Mutating a minibinder against a Woeseiaceae CoA-binding domain-containing protein

The target was a CoA-binding domain-containing protein from Woeseiaceae.

Target sequence: MSSAQDEYDDNELRRILDDTDTIAMLGASPRGNRDSHRVMRYLQQKGYRVIPVNPTLDADQTILGERVYAALADIPDEFQMVDVFRRSDAVAGIVDELLALRNKPAFLWLQLGVSDVNAANKAEDAGIEVVMDRCLKIEHSRLFS

Starting binder sequence: DAERRRALYAERLREEAQILRAIRAIDEGIGGREPTPAEERELERLYARYDRVFEELEELERQ

Folding the sequences together gives this model.
Amino acid sequence: MSSAQDEYDDNELRRILDDTDTIAMLGASPRGNRDSHRVMRYLQQKGYRVIPVNPTLDADQTILGERVYAALADIPDEFQMVDVFRRSDAVAGIVDELLALRNKPAFLWLQLGVSDVNAANKAEDAGIEVVMDRCLKIEHSRLFS
Amino acid sequence: DAERRRALYAERLREEAQILRAIRAIDEGIGGREPTPAEERELERLYARYDRVFEELEELERQ
């Protein structure tokens, strides 16, 4: 069980990253200077598919060659992980969205500075493994370099 | 030598995390409003630092 500021086991993080092929990224940005954009580019270079989700963008828009969706439920493809670049106060609502999906993802990854212990516990009670307050790019670089 | 390179790589990863946390904190303080000119300048500075650290990490990975 994870919580904010707990150390994660490296083998657990490796397994999560190895068990992921497709990532839905909440808070994805078309602006190349944004952290979510740079992380998306890194993950693509490492062989992950990253599907950007951002309700403030046009449905015809693309980010790094991927069509943008307004919501997780709009994504026609399966994904194993939801990667969150949003404020911590949005996490509870995001978990509710995950639990309403026809196919729940196996993993929820909350980026640096993003955590909500109560929401994480709710997701884990439903079988979704949660990582909080970590950067996917940084952990991937550290674990697979 | 190898020990020194691993230590430098780890330090650059820690620096990368510090930069990303600083960016996140500014973005969260802005929220939905327009950033101030000072916030814009600080974000530009942080992203420039991020670029340099990212390039250094790539270089270290090639060695």

All structures and binding effects here were computed rather than measured, so they may be mistaken.

Round 1. Binder Asp51, in helix 2, was mutated to Asn. The aspartate had formed a salt bridge with target Arg38. The variant was predicted to bind more avidly than the starting design and was carried forward. Asn51 hydrogen-bonded to both Arg38 and the backbone of target Asn33, while binder Glu55 took over the salt bridge. Binder Arg24 also gained a hydrogen bond to the target's Leu112 backbone. An amide can donate as well as accept hydrogen bonds, which probably suited this spot.

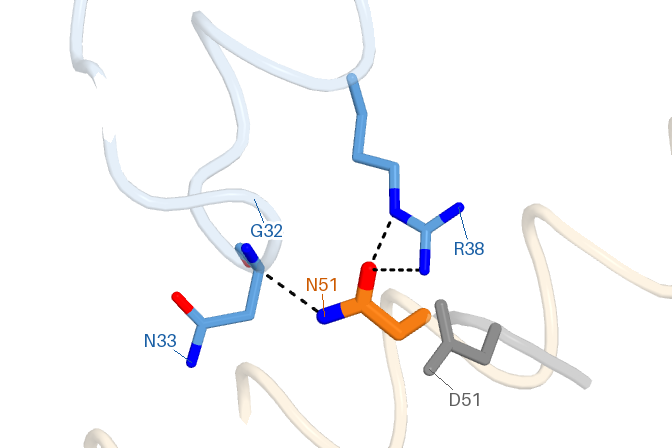
Asp51 to Asn, with the old side chain in gray, the new one in orange, and target Gly32, Asn33 and Arg38 in blue. In every panel, a dashed line is a polar contact in that particular model; the description keeps to bonds found in a majority of the models.

Round 2. Binder Arg24, in helix 1, was mutated to Glu. It had paired with target Asp35, hydrogen-bonded to the Leu112 backbone and lain against Gly113 and Val114. Next to the best design so far, predicted binding was far worse. No reliable bound arrangement emerged. The likely problem was a negative charge facing Asp35.

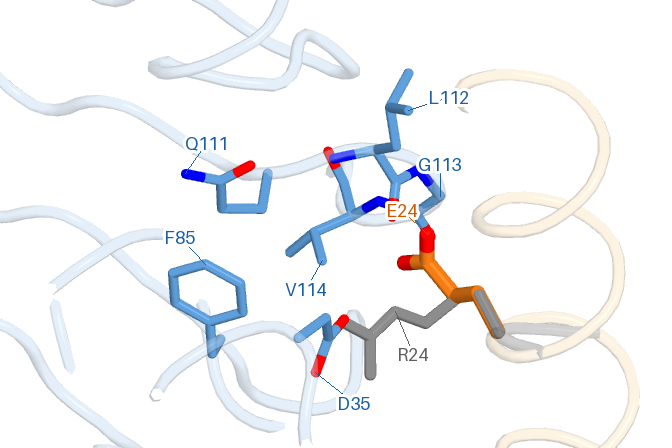
Arg24 to Glu, overlaid on the earlier design's pose, near target Asp35, Leu112, Gly113 and Val114.

Round 3. Binder Ile30, in helix 1 and without a consistent target contact, was mutated to Ala. The prediction was no real gain or loss, and Ile stayed. Alanine made no steady contact either, so bulk here seemed unimportant. Binder Arg24 lost its bonds to target Asp35 and Leu112 in this model, a warning against leaning too hard on any one modelled contact.

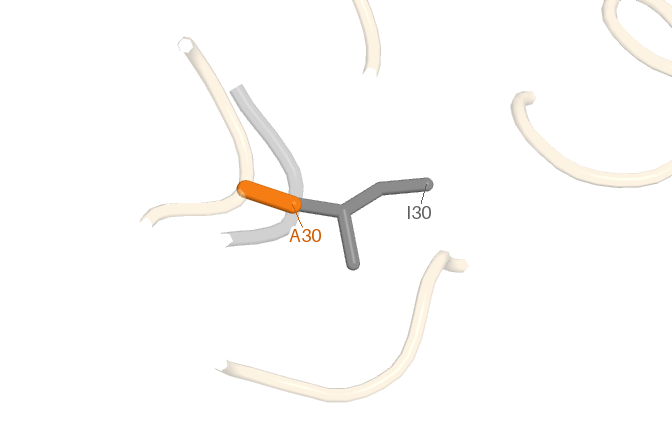
Ile30 to Ala, with no target residue near enough to draw.

Round 4. Binder Asp27, in helix 1, was mutated to Leu. It had only grazed target Arg87. Predicted affinity fell sharply, and the binder could not be placed with confidence. Such a faint contact did not explain the loss, though an acid may have complemented the target's nearby arginines at longer range.

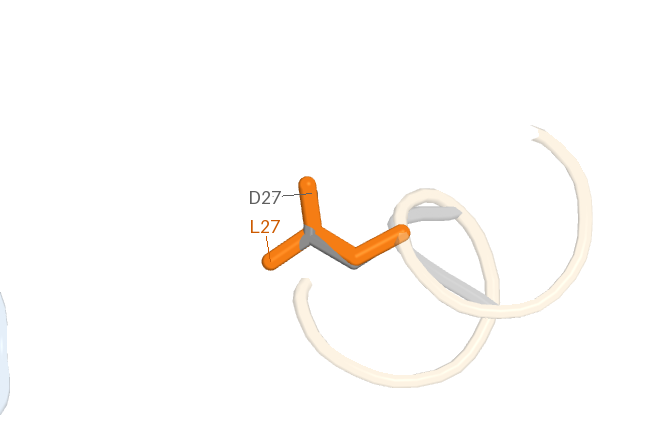
Asp27 to Leu, overlaid on the earlier design's pose, with no target residue near enough to draw.

Round 5. Binder Tyr50, in helix 2, was mutated to Trp. Its ring had rested against target Asp35 and Arg38. The sequence containing Trp50 was predicted to bind much more loosely. Tryptophan kept both contacts and reached target Arg34, but binder Leu20 lost target Asp35 and Cys135, and binder Asn51 lost its backbone hydrogen bond. The larger ring probably pushed its neighbors out of position.

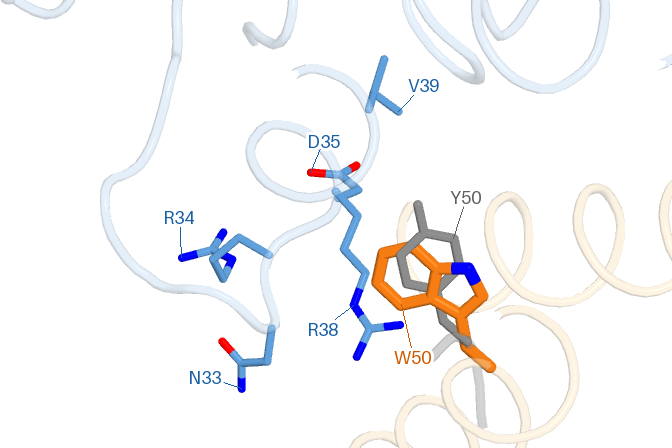
Tyr50 to Trp, beside target Arg34, Asp35 and Arg38.

Round 6. Binder Glu61, near the end of helix 2, was mutated to Lys. It had brushed target Tyr42, Lys46 and Ser141. The predicted affinity declined from the best design so far. Lysine hydrogen-bonded to the backbone of target Ser141 and Phe144, but the binder shifted. Its Leu20 and Arg24 gained contacts, while its Tyr9 left target Ser141 and Ser145 and its Leu13 left target Ile138. The new bonds apparently did not pay for that rearrangement.

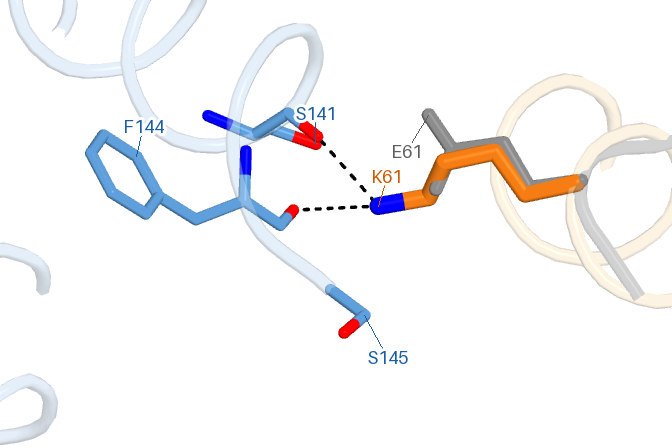
Glu61 to Lys, with the old binder overlaid on the new pose, near target Ser141, Phe144 and Ser145.

Round 7. Binder Tyr50, the ring against target Asp35 and Arg38, was mutated to Lys. This variant was predicted to bind far less avidly than the best design so far. The modelling gave no trustworthy complex. Lysine might have paired with Asp35, but it also brought positive charge toward Arg38 and lacked a flat face. Together with the Trp result, this suggested a site that needed a ring of about tyrosine's size.

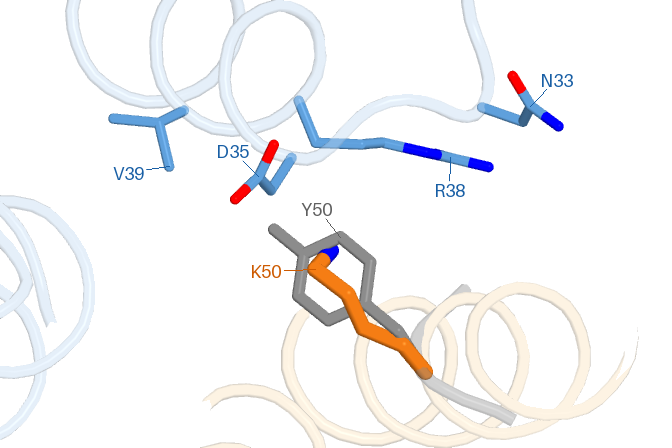
Tyr50 to Lys, overlaid on the earlier design's pose, near target Asp35 and Arg38.

Round 8. Binder Tyr47, which lay against target Arg34 from helix 2, was mutated to Phe. Compared with the best design so far, it was expected to bind worse. Phenylalanine still touched Arg34, so the contacts offered no explanation. The missing hydroxyl may have suited this polar target loop.

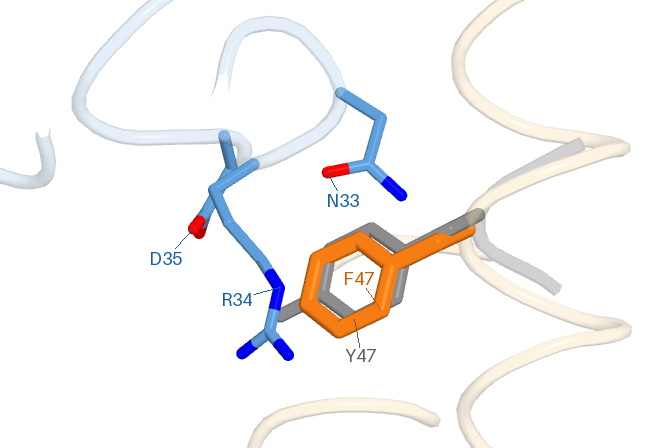
Tyr47 to Phe, beside target Asn33, Arg34 and Asp35.

Round 9. Binder Glu55, the helix 2 salt-bridge partner of target Arg38, was mutated to Ile. This one was dropped, with weaker predicted binding. Isoleucine found no stable contact, binder Asn51 lost its bond to the target's Asn33 backbone, and binder Leu20 lost target Cys135. With position 51 now neutral, Arg38 probably depended on an acid at 55.

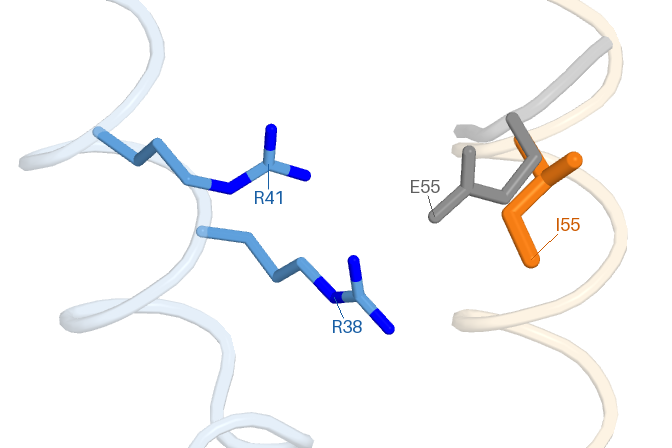
Glu55 to Ile, near target Arg38 and Arg41.

Round 10. Binder Phe54, in helix 2, was mutated to Gln. The ring had sat against target Arg38 and Lys137. Computed affinity decreased greatly. Glutamine hydrogen-bonded to Lys137 but no longer touched Arg38. Binder Asp27 and Glu28 picked up bonds to target Arg34 and Arg87, while binder Arg24 lost target Leu112 and Gly113. A polar amide may have been a poor partner for the greasy stems of Arg38 and Lys137.

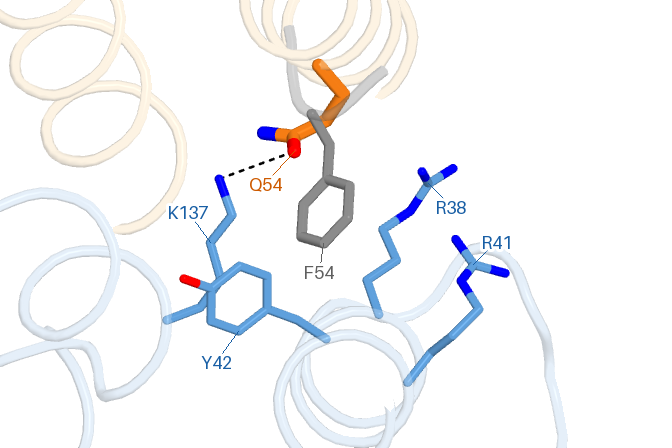
Phe54 to Gln, among target Arg38, Tyr42 and Lys137.

Round 11. Binder Leu13, in helix 1, was mutated to Tyr. It had nestled against target Ile138, Ser141 and Arg142. The Tyr13 sequence bound much more loosely in the prediction. Tyrosine kept all three partners and added a hydrogen bond to Ser141, but binder Tyr9 lost target Ser141 and Ser145, and binder Glu16 lost its packing with target Lys137. The ring was probably too bulky to let its neighbors sit close.

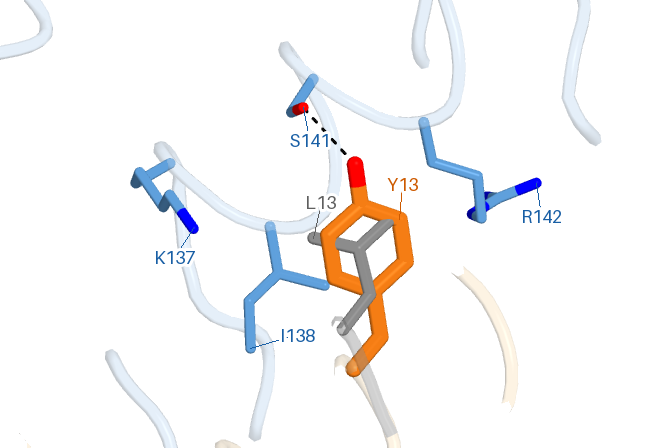
Leu13 to Tyr, against target Ile138, Ser141 and Arg142.

Round 12. Binder Glu61, in light contact with target Tyr42, Lys46 and Ser141, was mutated to Leu. The forecast for affinity was a step down from the best design so far. Leucine only skimmed target Ser145, and binder Tyr9 traded its packing on Ser145 for a hydrogen bond to Ser141. Since both Lys and Leu did worse, an acid near target Lys46 may have been useful.

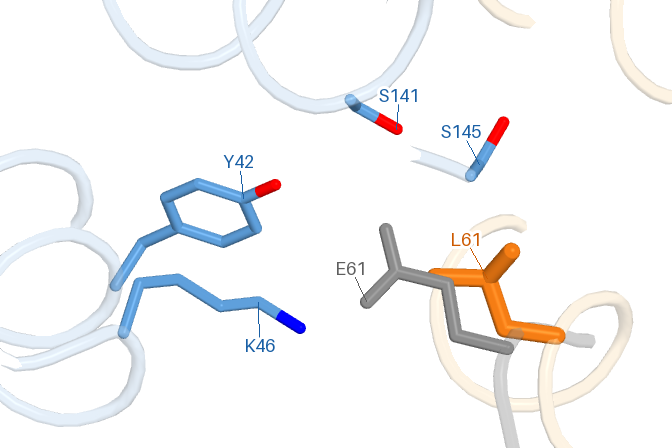
Glu61 to Leu, near target Tyr42, Lys46, Ser141 and Ser145.

Round 13. Binder Arg24, which had linked target Asp35 to the loop from Leu112 to Val114, was mutated to Tyr. The variant was expected to bind less avidly than the best design so far. Tyrosine hydrogen-bonded to Asp35 and touched Leu112, but the salt bridge and backbone bond were gone, and binder Glu28 lost target Arg87 and Ser88. A neutral donor cost less than Glu had, consistent with a preference for positive charge.

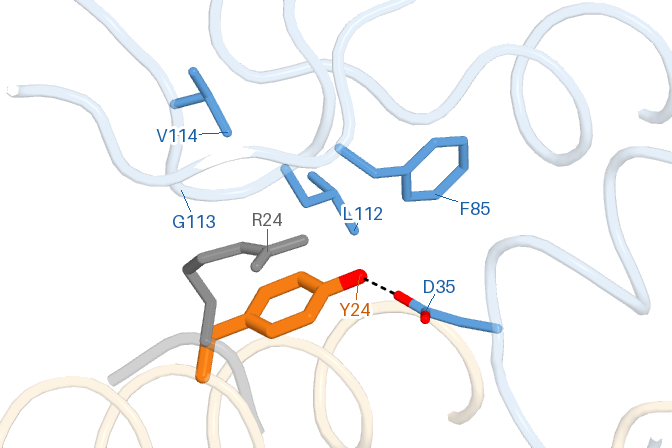
Arg24 to Tyr, beside target Asp35, Phe85 and Leu112.

Round 14. Binder Phe54, lying against target Arg38 and Lys137, was mutated to Ala. Next to the best design so far, it was predicted to bind about equally well, and Phe was retained. Alanine still touched Arg38. Helix 1 lost some packing, but binder Arg21, Tyr47 and Glu58 gained polar bonds to target Asp133, Arg34 and Arg38, respectively. The ring thus seemed dispensable, and Gln had probably suffered from its polarity rather than its smaller size.

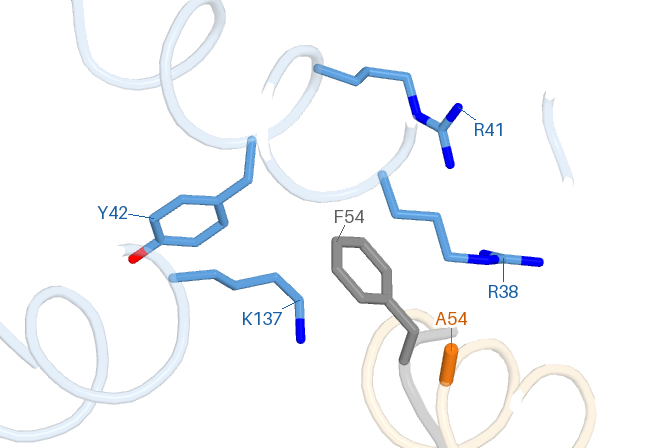
Phe54 to Ala, among target Arg38, Tyr42 and Lys137.

Round 15. Binder Leu20, in helix 1, was mutated to Ile. It had fitted against target Asp35, Leu112 and Cys135. Predicted binding was worse, so the mutation was discarded. Isoleucine no longer reached Cys135, and binder Glu28 lost its bond to the target's Ser88 backbone. Branching closer to the backbone probably filled this hollow less well.

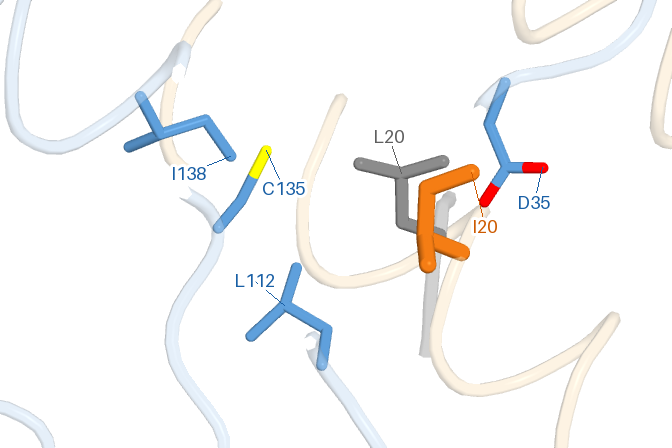
Leu20 to Ile, against target Asp35, Leu112 and Cys135.

Round 16. Binder Glu58, in helix 2, was mutated to Tyr. It had made a salt bridge with target Arg41. Modelled affinity decreased. Tyrosine made no lasting contact, and binder Tyr9 and Leu13 both lost target Ser141. Giving up a charge pair for nothing in return was the likely cost.

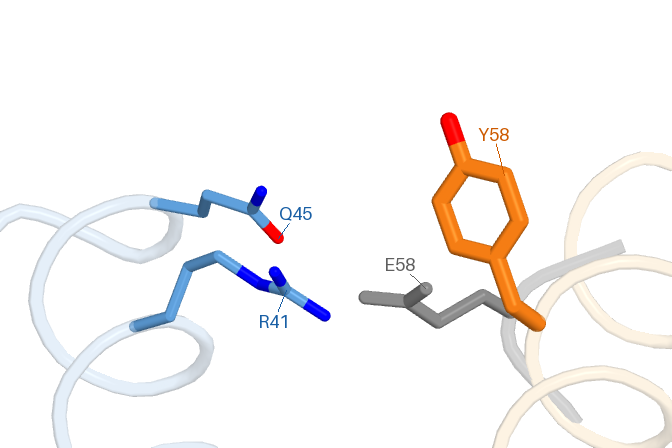
Glu58 to Tyr, near target Arg41 and Gln45.

Round 17. Binder Leu57, in helix 2 and just within reach of target Lys137, was mutated to Val. The sequence containing Val57 was predicted to bind more tightly and became the best design so far. Valine made equally little contact, but binder Tyr9 gained hydrogen bonds to target Ser145 and the Ser141 backbone. The benefit looked indirect, perhaps because a smaller side chain let the helices settle differently.

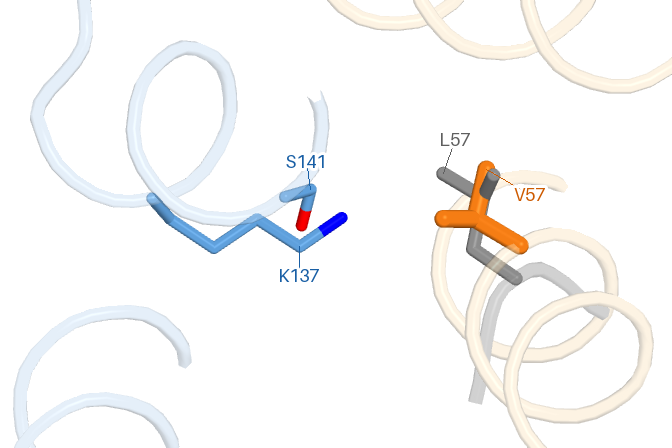
Leu57 to Val, near target Lys137 and Ser141.

Round 18. Binder Glu44, in helix 2 with no persistent target contact, was mutated to Asp. Predicted affinity showed no real departure from the best design so far, and Glu stayed. Aspartate also had no steady partner, so the length of this acid seemed to matter little.

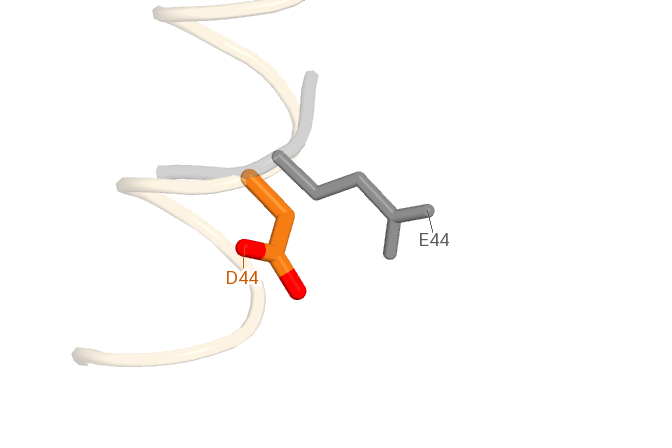
Glu44 to Asp, with no target residue near enough to draw.

Round 19. Binder Glu55, paired with target Arg38, was mutated to Asp. The variant was predicted to bind more avidly than the best design so far, and it was kept. The salt bridge persisted, so the contacts alone did not explain the gain. A shorter acid has less flexibility to lose on binding, which may have helped while preserving the charge that Ile had lacked.

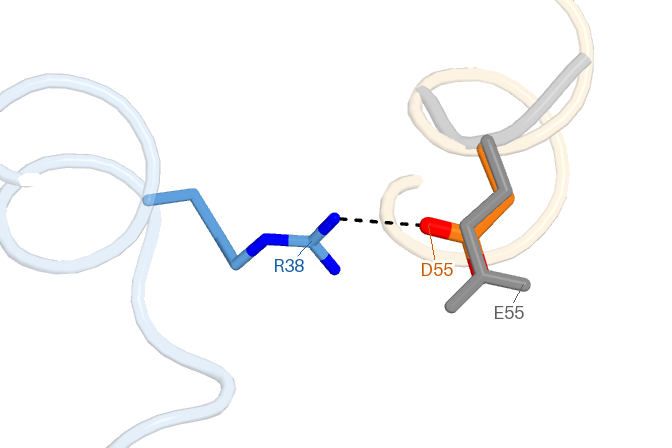
Glu55 to Asp, beside target Arg38.

The best design overall combined Asp51 to Asn, Leu57 to Val and Glu55 to Asp. It had a confidently modelled interface and was predicted to bind far better than the start.

Final binder sequence: DAERRRALYAERLREEAQILRAIRAIDEGIGGREPTPAEERELERLYARYNRVFDEVEELERQ

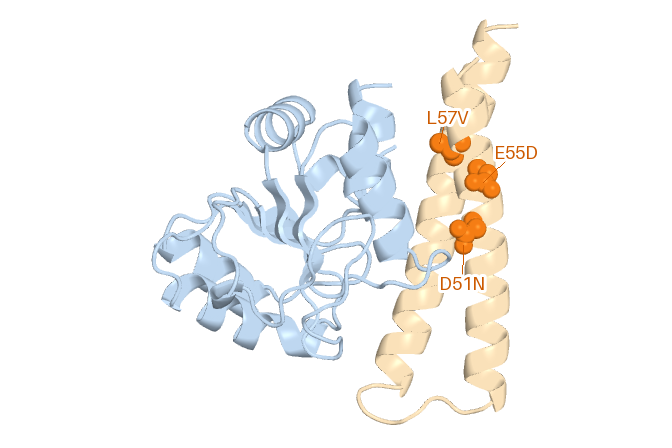
The final complex, with the target in pale blue, the binder in pale orange and the mutated side chains as orange spheres.

On binder helix 1, the predictions favored Leu13 against target Ile138, Leu20 reaching target Cys135, a positive Arg24 facing target Asp35, and an acid at 27. Binder Tyr9 bonded to target Ser141 and Ser145, and binder Glu16 and Arg21 paired with target Lys137 and Asp133, though those three binder positions were never varied.

On helix 2, the predictions favored surrounding target Arg38 with a tyrosine ring at 50, an amide at 51 and a short acid at 55. They also preferred Tyr at 47, Val at 57, acids at 58 and 61, and a nonpolar residue, large or small, at 54. They argued against stripping those acids, putting negative charge opposite target Asp35, or forcing larger rings into 13 and 50, where an extra contact came at the neighbors' expense.